The target was the TilS substrate-binding domain-containing protein of Nocardia mangyaensis, possibly a single domain of it. Its site combined helical surface with adjoining loops, and the binder was a nanobody of 113 residues.

Target sequence: MLGSGDGDTDRPVLSIEILATAPAALRRRAVRTWLVGQGITGLVNAHLLAIDELVSNWRGQGGVAVGGGGGAHRLVVTREHGTLTVRVQPRTVAT

Starting nanobody: DVQLQASGGGSVQAGGSLRLSCVASQNIPNFVAMGWYRQVPGSQRERVALIIFDYKKYAGSVEGRFTISRDNAKNSIYLQMNNLKPEDSAVYYCRAFKLYDYWGQGTQVTVSS

A model of the two together, with the target as the first chain:
């Protein structure tokens, strides 16, 4: 049940319910706007298409790495509890 | 922080019309999505109408009867509700989204048969 009056006291999230109401191009625009609003740069279509898979073809898969993390960490867009969010993860030594 | 104030509810007879308003405390052109939801006690809140950028989407049960619109100069969104039915009775909440998800306090709509 969606709570009323829940303030935004945690971190930015983007509702899957909102994204699912729109055609794919608008979903990608919404995701880009949301990420740019958080200061993330260097976004390419491959990022947006992969993130859209978390909405349109959800299978419990892992998140999508995006730019802006720095040397020791990366930023990853994850699907959690019906929302997208950005997490900071340590970079792995072997890719 | 964004505050949303919903108004315009009231009681009408079936077949009547109402116009709901929601005034935002910040410029609404900056929002990714804005819309109206409704809830009857004991049920889940349901989406009635949503604007994503300039794209509008309506619940099937209200399509053709309700119209969502936006007035950027007044920092407001509206829901024009025509041909109201008793099953439209609910508390109506406005919602706005940018980086965070914001909800208004709600306004009661009661439609008598």
């Amino acid at each position: 049940m969606l709570g009323s009056g829940d303030g935004d006291t945690d971190r930015p999230v983007l509702s899957i319910e909102i994204l699912a109401t729109a055609p794919a191009a608008l979903r990608r625009r919404a995701v880009r706007t949301w990420l740019v609003g958080q200061g993330i740069t260097g976004l390419v279509n491959a990022h947006l298409l992969a993130i859209d898979e978390l909405v349109s073809n959800w299978r419990g898969q892992g998140g999508v790495a995006v730019g802006g993390g720095g040397g020791a960490h990366r930023l990853v867009v994850t699907r959690e509890h019906g929302t997208l969010t950005v997490r900071v993860q340590p970079r792995t030594v072997a890719t | 922080d964004v505050q949303l104030q919903a108004s315009g509810g009231g009681s009408v007879q079936a077949g009547g019309s109402l116009r709901l308003s929601c005034v935002a405390s910040q410029n609404i052109p900056n929002f990714v999505a804005m819309g109206w939801y409704r809830q009857v006690p004991g049920s889940q809140r349901e989406r009635v109408a949503l604007i994503i950028f300039d794209y509008k989407k309506y619940a099937g049960s209200v399509e053709g009867r309700f119209t969502i619109s936006r007035d950027n100069a007044k920092n407001s969104i509206y829901l024009q509700m025509n041909n109201l039915k008793p099953e439209d009775s609910a508390v109506y909440y406005c919602r706005a989204f940018k980086l965070y998800d914001y909800w208004g306090q709600g306004t009661q709509v009661t439609v008598s048969s």

Numbering runs sequentially along each chain, not by an antibody scheme. Target residues E17, I18, L26, A30 and W34 lay in helices, and P12, V13, T21 and P23 in loops. All structures and outcomes were computed, and none was measured in a laboratory. Each variant was made from, and compared with, the best design so far, called the reference.

## Variant 1: position 101

The substitution D to A at position 101, in CDR3, scored far below the starting design. No reliable binding pose emerged. D101 had made no consistent target contact, so the interface did not explain the loss, though the residue may have supported the loop's shape.

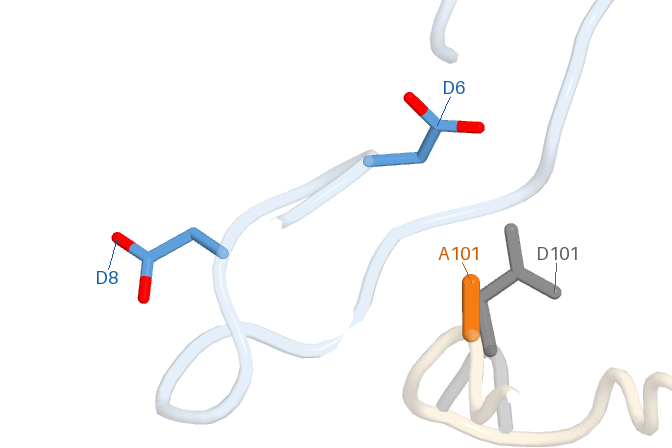
D to A at position 101 near target D6 and D8, with the old side chain gray, the new one orange and target residues blue. These views use one predicted model apiece and draw its polar contacts as dashes; some don't hold up in repeat predictions, and the text doesn't count them.

## Variant 2: position 100

With Y to R at position 100, in CDR3, predicted affinity increased. The tyrosine had rested against target R11 and P12. Arginine instead lay along target T9 and D10 and hydrogen-bonded to the T9 backbone, while binder L99 gained a backbone hydrogen bond to target W34. A long, positive hydrogen-bond donor plausibly suited this acidic stretch. This variant became the reference.

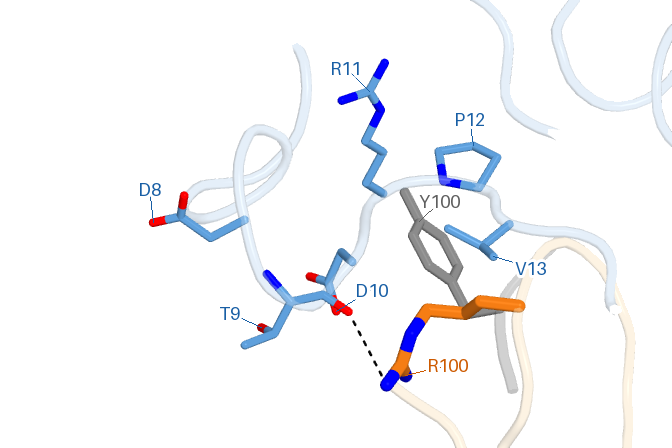
Y to R at position 100, beside target residues D8 through V13.

## Variant 3: position 100

Changing R to H at position 100 gave a poorer predicted binder. Histidine touched target D10, R11 and P12, but the hydrogen bonds to target T9 and W34 disappeared. Shorter and mostly uncharged, it probably could not replace arginine's reach.

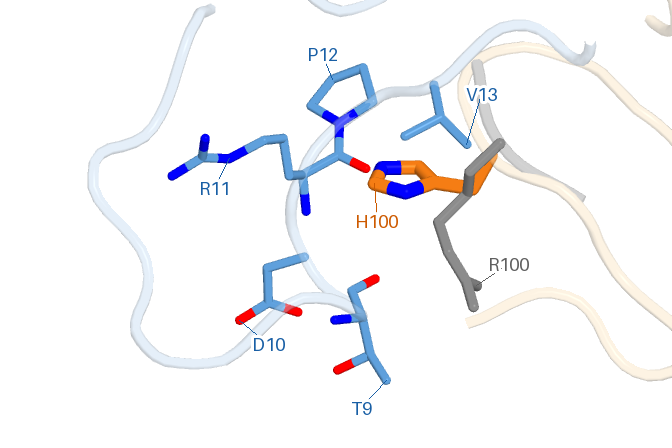
R to H at position 100, beside target residues T9 through V13.

## Variant 4: position 95

R to I at position 95, in CDR3, was computed to be strongly unfavorable. Arginine had formed a salt bridge with target E17 and packed against I18. Isoleucine only grazed I18, and binder A33 and F97 also lost contact with it. The charge pair likely helped seat the surrounding hydrophobic residues.

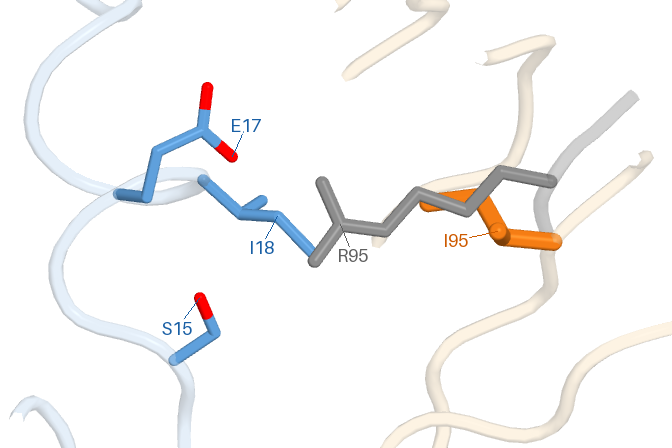
R to I at position 95, with target S15, E17 and I18.

## Variant 5: position 52

The variant with I to L at position 52, in CDR2, scored above the reference and replaced it. Isoleucine had packed against target I18, T21 and A22, whereas leucine lightly brushed I18, A22, L26 and A30. Binder R47 gained a hydrogen bond to the target E17 backbone. Leucine's branching may have let the surfaces settle better, but the contacts gave no clear explanation.

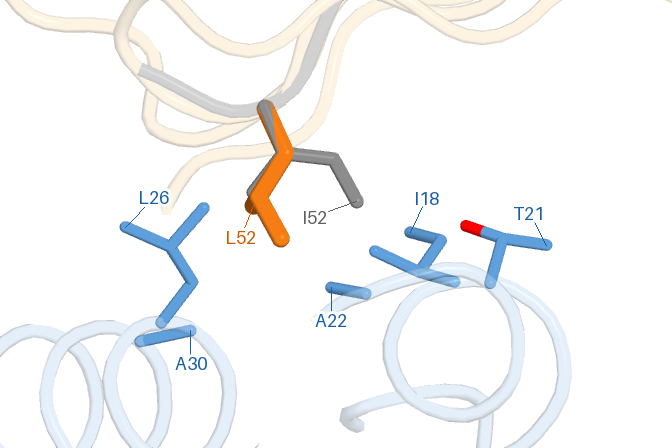
I to L at position 52, among target I18, T21, A22, L26 and A30.

## Variant 6: positions 32, 97 and 101

Together, V to I at position 32, F to L at position 97 and D to S at position 101 left predicted affinity about unchanged. In CDR1, I32 added target W34 to valine's contacts with A30 and T33. In CDR3, L97 lost W34 but kept target L14 and I18, and S101 stayed peripheral. A gain and a loss may have cancelled, and the reference stood.

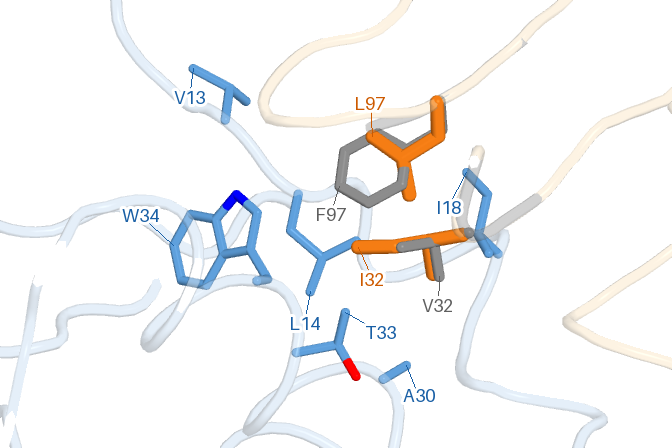
F to L at position 97 and V to I at position 32, with target V13, L14, I18, A30, T33 and W34.

## Variant 7: position 55

Y to F at position 55, in CDR2, was computed to be roughly neutral and was not kept. Both rings lay against target P23 and L26, suggesting that the hydroxyl contributed little.

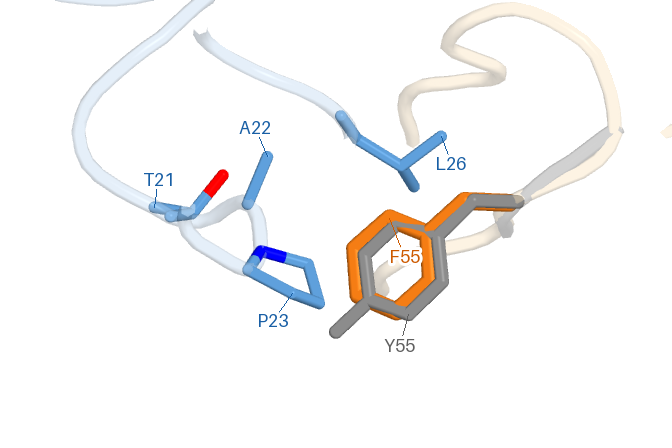
Y to F at position 55, with target T21, A22, P23 and L26.

## Variant 8: position 32

Predicted affinity decreased sharply with V to S at position 32. Valine had packed against target A30 and T33, but serine merely brushed V13 in a shifted pose, and framework Y37 lost its hydrogen bond to target E17. A small polar side chain apparently could not hold CDR1 against this helix.

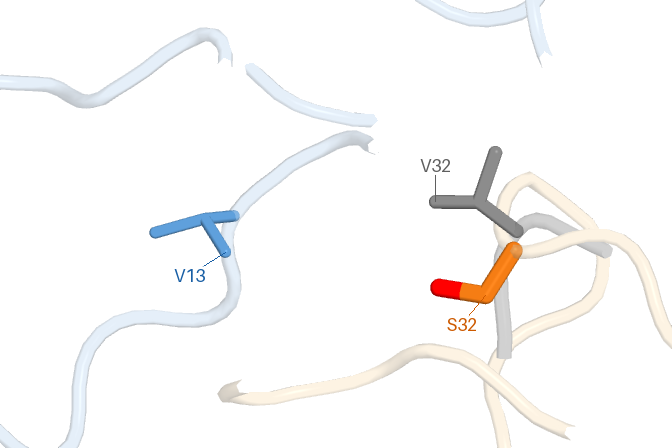
V to S at position 32 near target V13, with the old binder superimposed on the new pose.

## Variant 9: position 29

P to L at position 29, in CDR1, scored level with the reference and was not adopted. Neither side chain touched the target consistently, so the added hydrophobic surface had no partner.

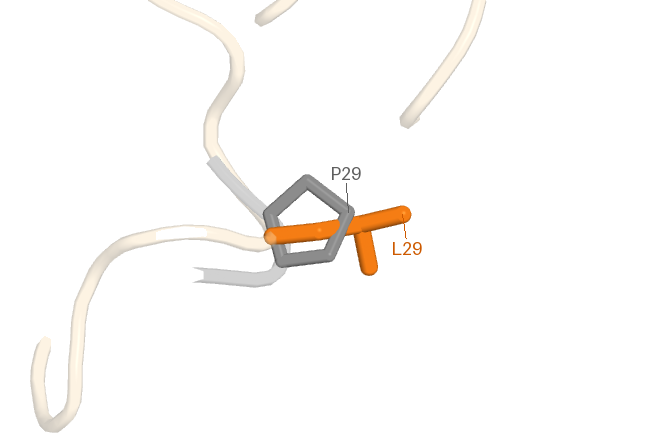
P to L at position 29, with no target residue near enough to draw.

## Variant 10: positions 52, 53 and 97

Combining L to I at position 52, F to A at position 53 and F to M at position 97 made a much poorer predicted binder. CDR2's F53 had covered target R29 and A30, and alanine held neither. M97 traded target W34 for S15, and I52 undid the earlier gain. Removing two aromatic rings probably hurt, though the effects could not be separated.

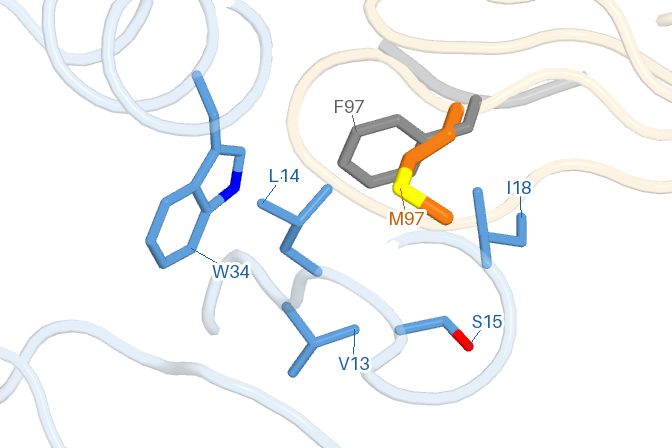
F to M at position 97, with target V13, L14, S15, I18 and W34.

## Variant 11: positions 32, 57 and 99

The set V to I at position 32, K to H at position 57 and L to E at position 99 was computed to be favorable. I32 again reached target W34, and H57 in CDR2 packed against target T21, which lysine had only skimmed. In CDR3, E99 gave up leucine's packing against target W34 and G37 but kept the backbone hydrogen bonds to V13 and W34, which need no particular side chain. No single substitution could be credited, and all three entered the reference.

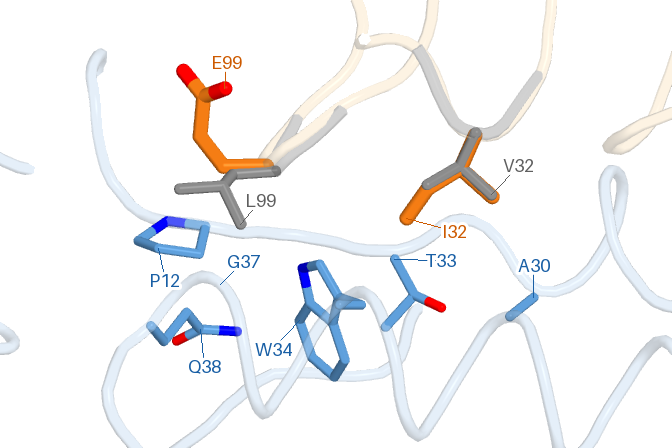
L to E at position 99 and V to I at position 32, with target P12, A30, T33, W34, G37 and Q38.

## Variant 12: position 100

R to Y at position 100 scored below the new reference. Arginine had by now added a salt bridge with target D10. Tyrosine lay against target T9, R11 and P12, losing both that bridge and the T9 hydrogen bond. Ring packing again seemed a weaker substitute for polar contacts.

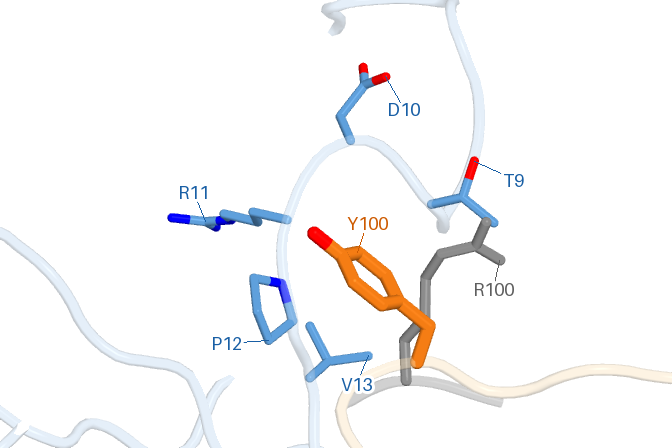
R to Y at position 100, beside target residues T9 through V13.

## Variant 13: positions 53, 55 and 97

With F to S at position 53, Y to L at position 55 and F to M at position 97, predicted affinity decreased steeply. No dependable pose was found. The three rings had covered target R29 and A30, P23 and L26, and L14, I18 and W34, respectively. Their joint loss likely removed too much packing.

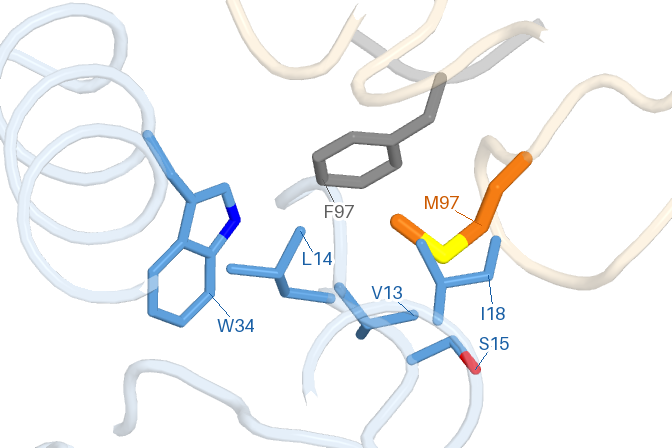
F to M at position 97, with target V13, L14, S15, I18 and W34.

## Variant 14: position 100

R to K at position 100 gave an about equally good predicted binder, and arginine stayed. Lysine kept the hydrogen bond to the target T9 backbone without the D10 salt bridge. A long, positive donor thus seemed to matter more than the bridge itself.

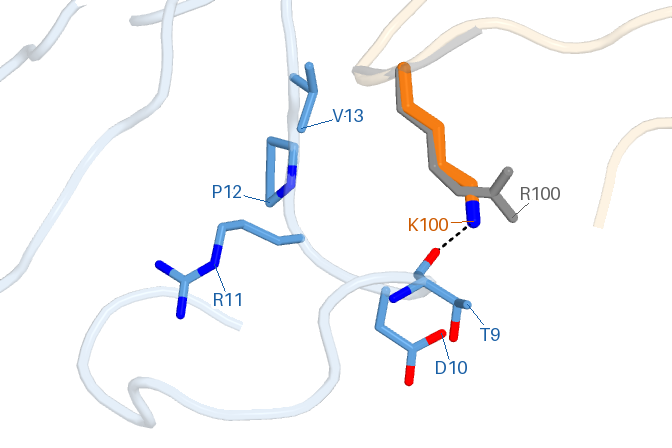
R to K at position 100, beside target residues T9 through V13.

## Variant 15: position 50

Predicted affinity held steady with L to R at position 50, in CDR2. Arginine kept leucine's contact with target I18 and added hydrogen bonds to T21 and the I18 and A20 backbones. The cost of stripping water from a charge, or binder F97's lost contact with target I18, may have offset them. Leucine was retained.

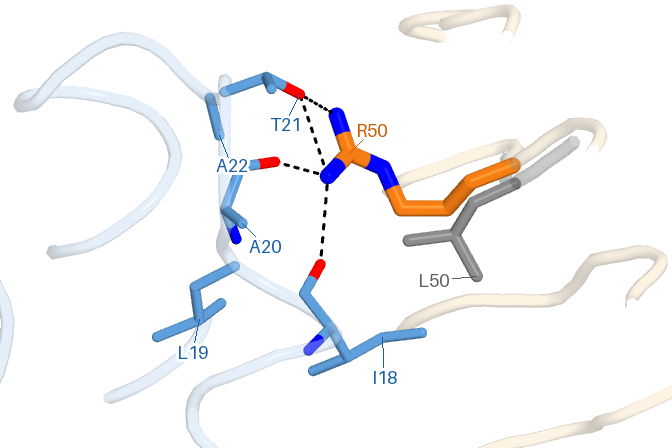
L to R at position 50, beside target residues I18 through A22.

## Variant 16: positions 97, 100 and 101

F to L at position 97, R to Y at position 100 and D to S at position 101 were together computed to be unfavorable. L97 lost target W34, Y100 lost the bonds to target T9 and D10, and S101 made no stable contact. The tyrosine had scored lower on its own and could have accounted for the result.

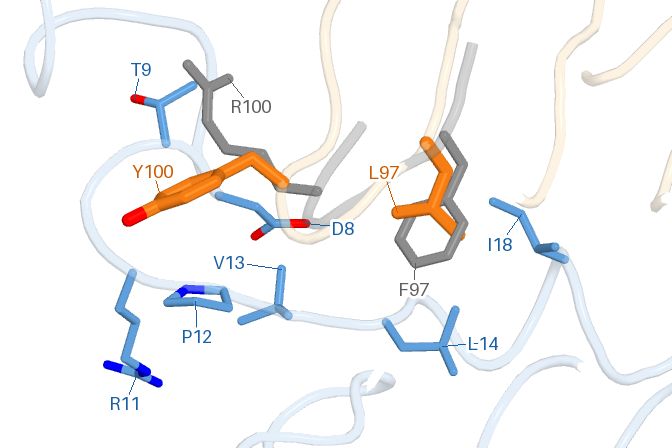
R to Y at position 100 and F to L at position 97, with target D8, T9, R11 through L14, and I18.

## Variant 17: positions 32, 52 and 95

A variant with I to Y at position 32, L to W at position 52 and R to H at position 95 scored far below the reference. It had no trustworthy pose. Two bulky rings may have crowded the target helices, and histidine was unlikely to preserve the salt bridge with target E17, but no one cause was isolated.

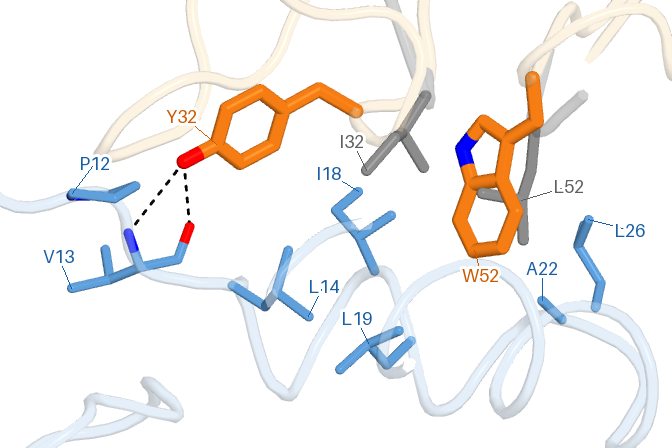
L to W at position 52 and I to Y at position 32, with target P12, V13, L14, I18, L19, A22 and L26.

## Variant 18: position 33

A to I at position 33, in CDR1, produced a far poorer predicted binder. Alanine had just touched target I18, and with isoleucine no convincing complex was modelled. There was probably no room for a branched side chain.

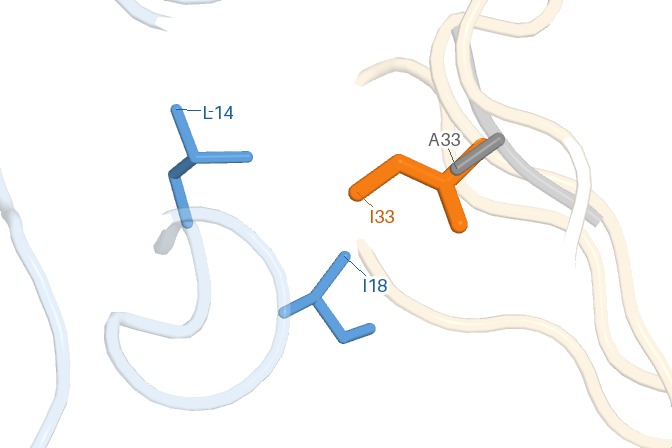
A to I at position 33, with target L14 and I18.

## Variant 19: position 52

L to W at position 52, this time alone, was computed to be highly unfavorable. Where leucine had made light contact, tryptophan pressed against target I18, L19, A22, L26 and A30 and hydrogen-bonded to T21. Yet binder R47 lost its hydrogen bond to target T21, and R100 lost its bond to target T9. The large ring may have wedged the partners out of alignment.

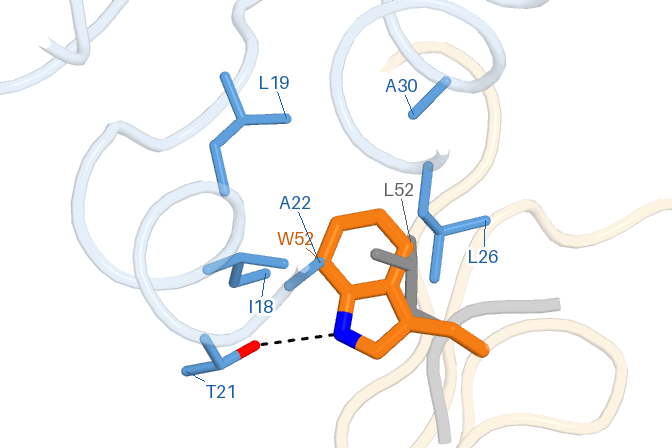
L to W at position 52, among target I18, L19, T21, A22, L26 and A30.

## What the predictions favored

The best design was variant 11, carrying I32, L52, H57, E99 and R100. It scored far above the start and had a confidently predicted interface.

Final nanobody: DVQLQASGGGSVQAGGSLRLSCVASQNIPNFIAMGWYRQVPGSQRERVALILFDYKHYAGSVEGRFTISRDNAKNSIYLQMNNLKPEDSAVYYCRAFKERDYWGQGTQVTVSS

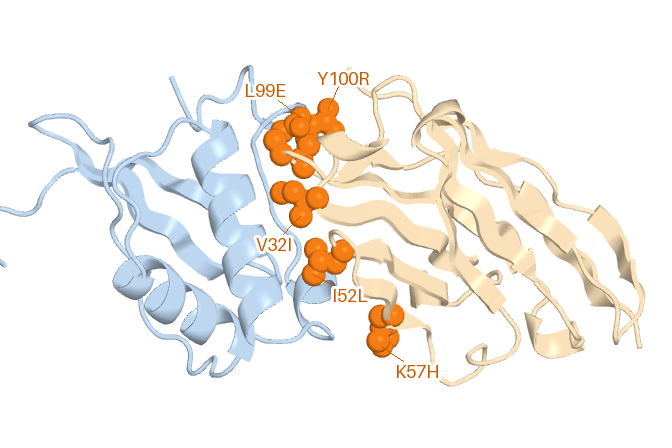
The final complex, with the target pale blue, the binder pale orange and side chains that differ from the start as orange spheres.

The predictions favored polar anchors around a closely fitted hydrophobic patch. Binder R95, joined by framework R47 and Y37, held target E17. Position 100 did best with arginine or lysine reaching the target T9 backbone, and position 99 bound chiefly through its own backbone.

For packing, they favored valine or isoleucine at binder position 32, leucine at 52, and a ring at 55, with or without a hydroxyl. F53 and F97 appeared worth keeping, although they were changed only in combinations. The choices to avoid were serine at 32, added bulk at 33 or 52, loss of arginine at 95, tyrosine or histidine at 100, and alanine at 101. Extra contacts alone did not ensure higher predicted affinity.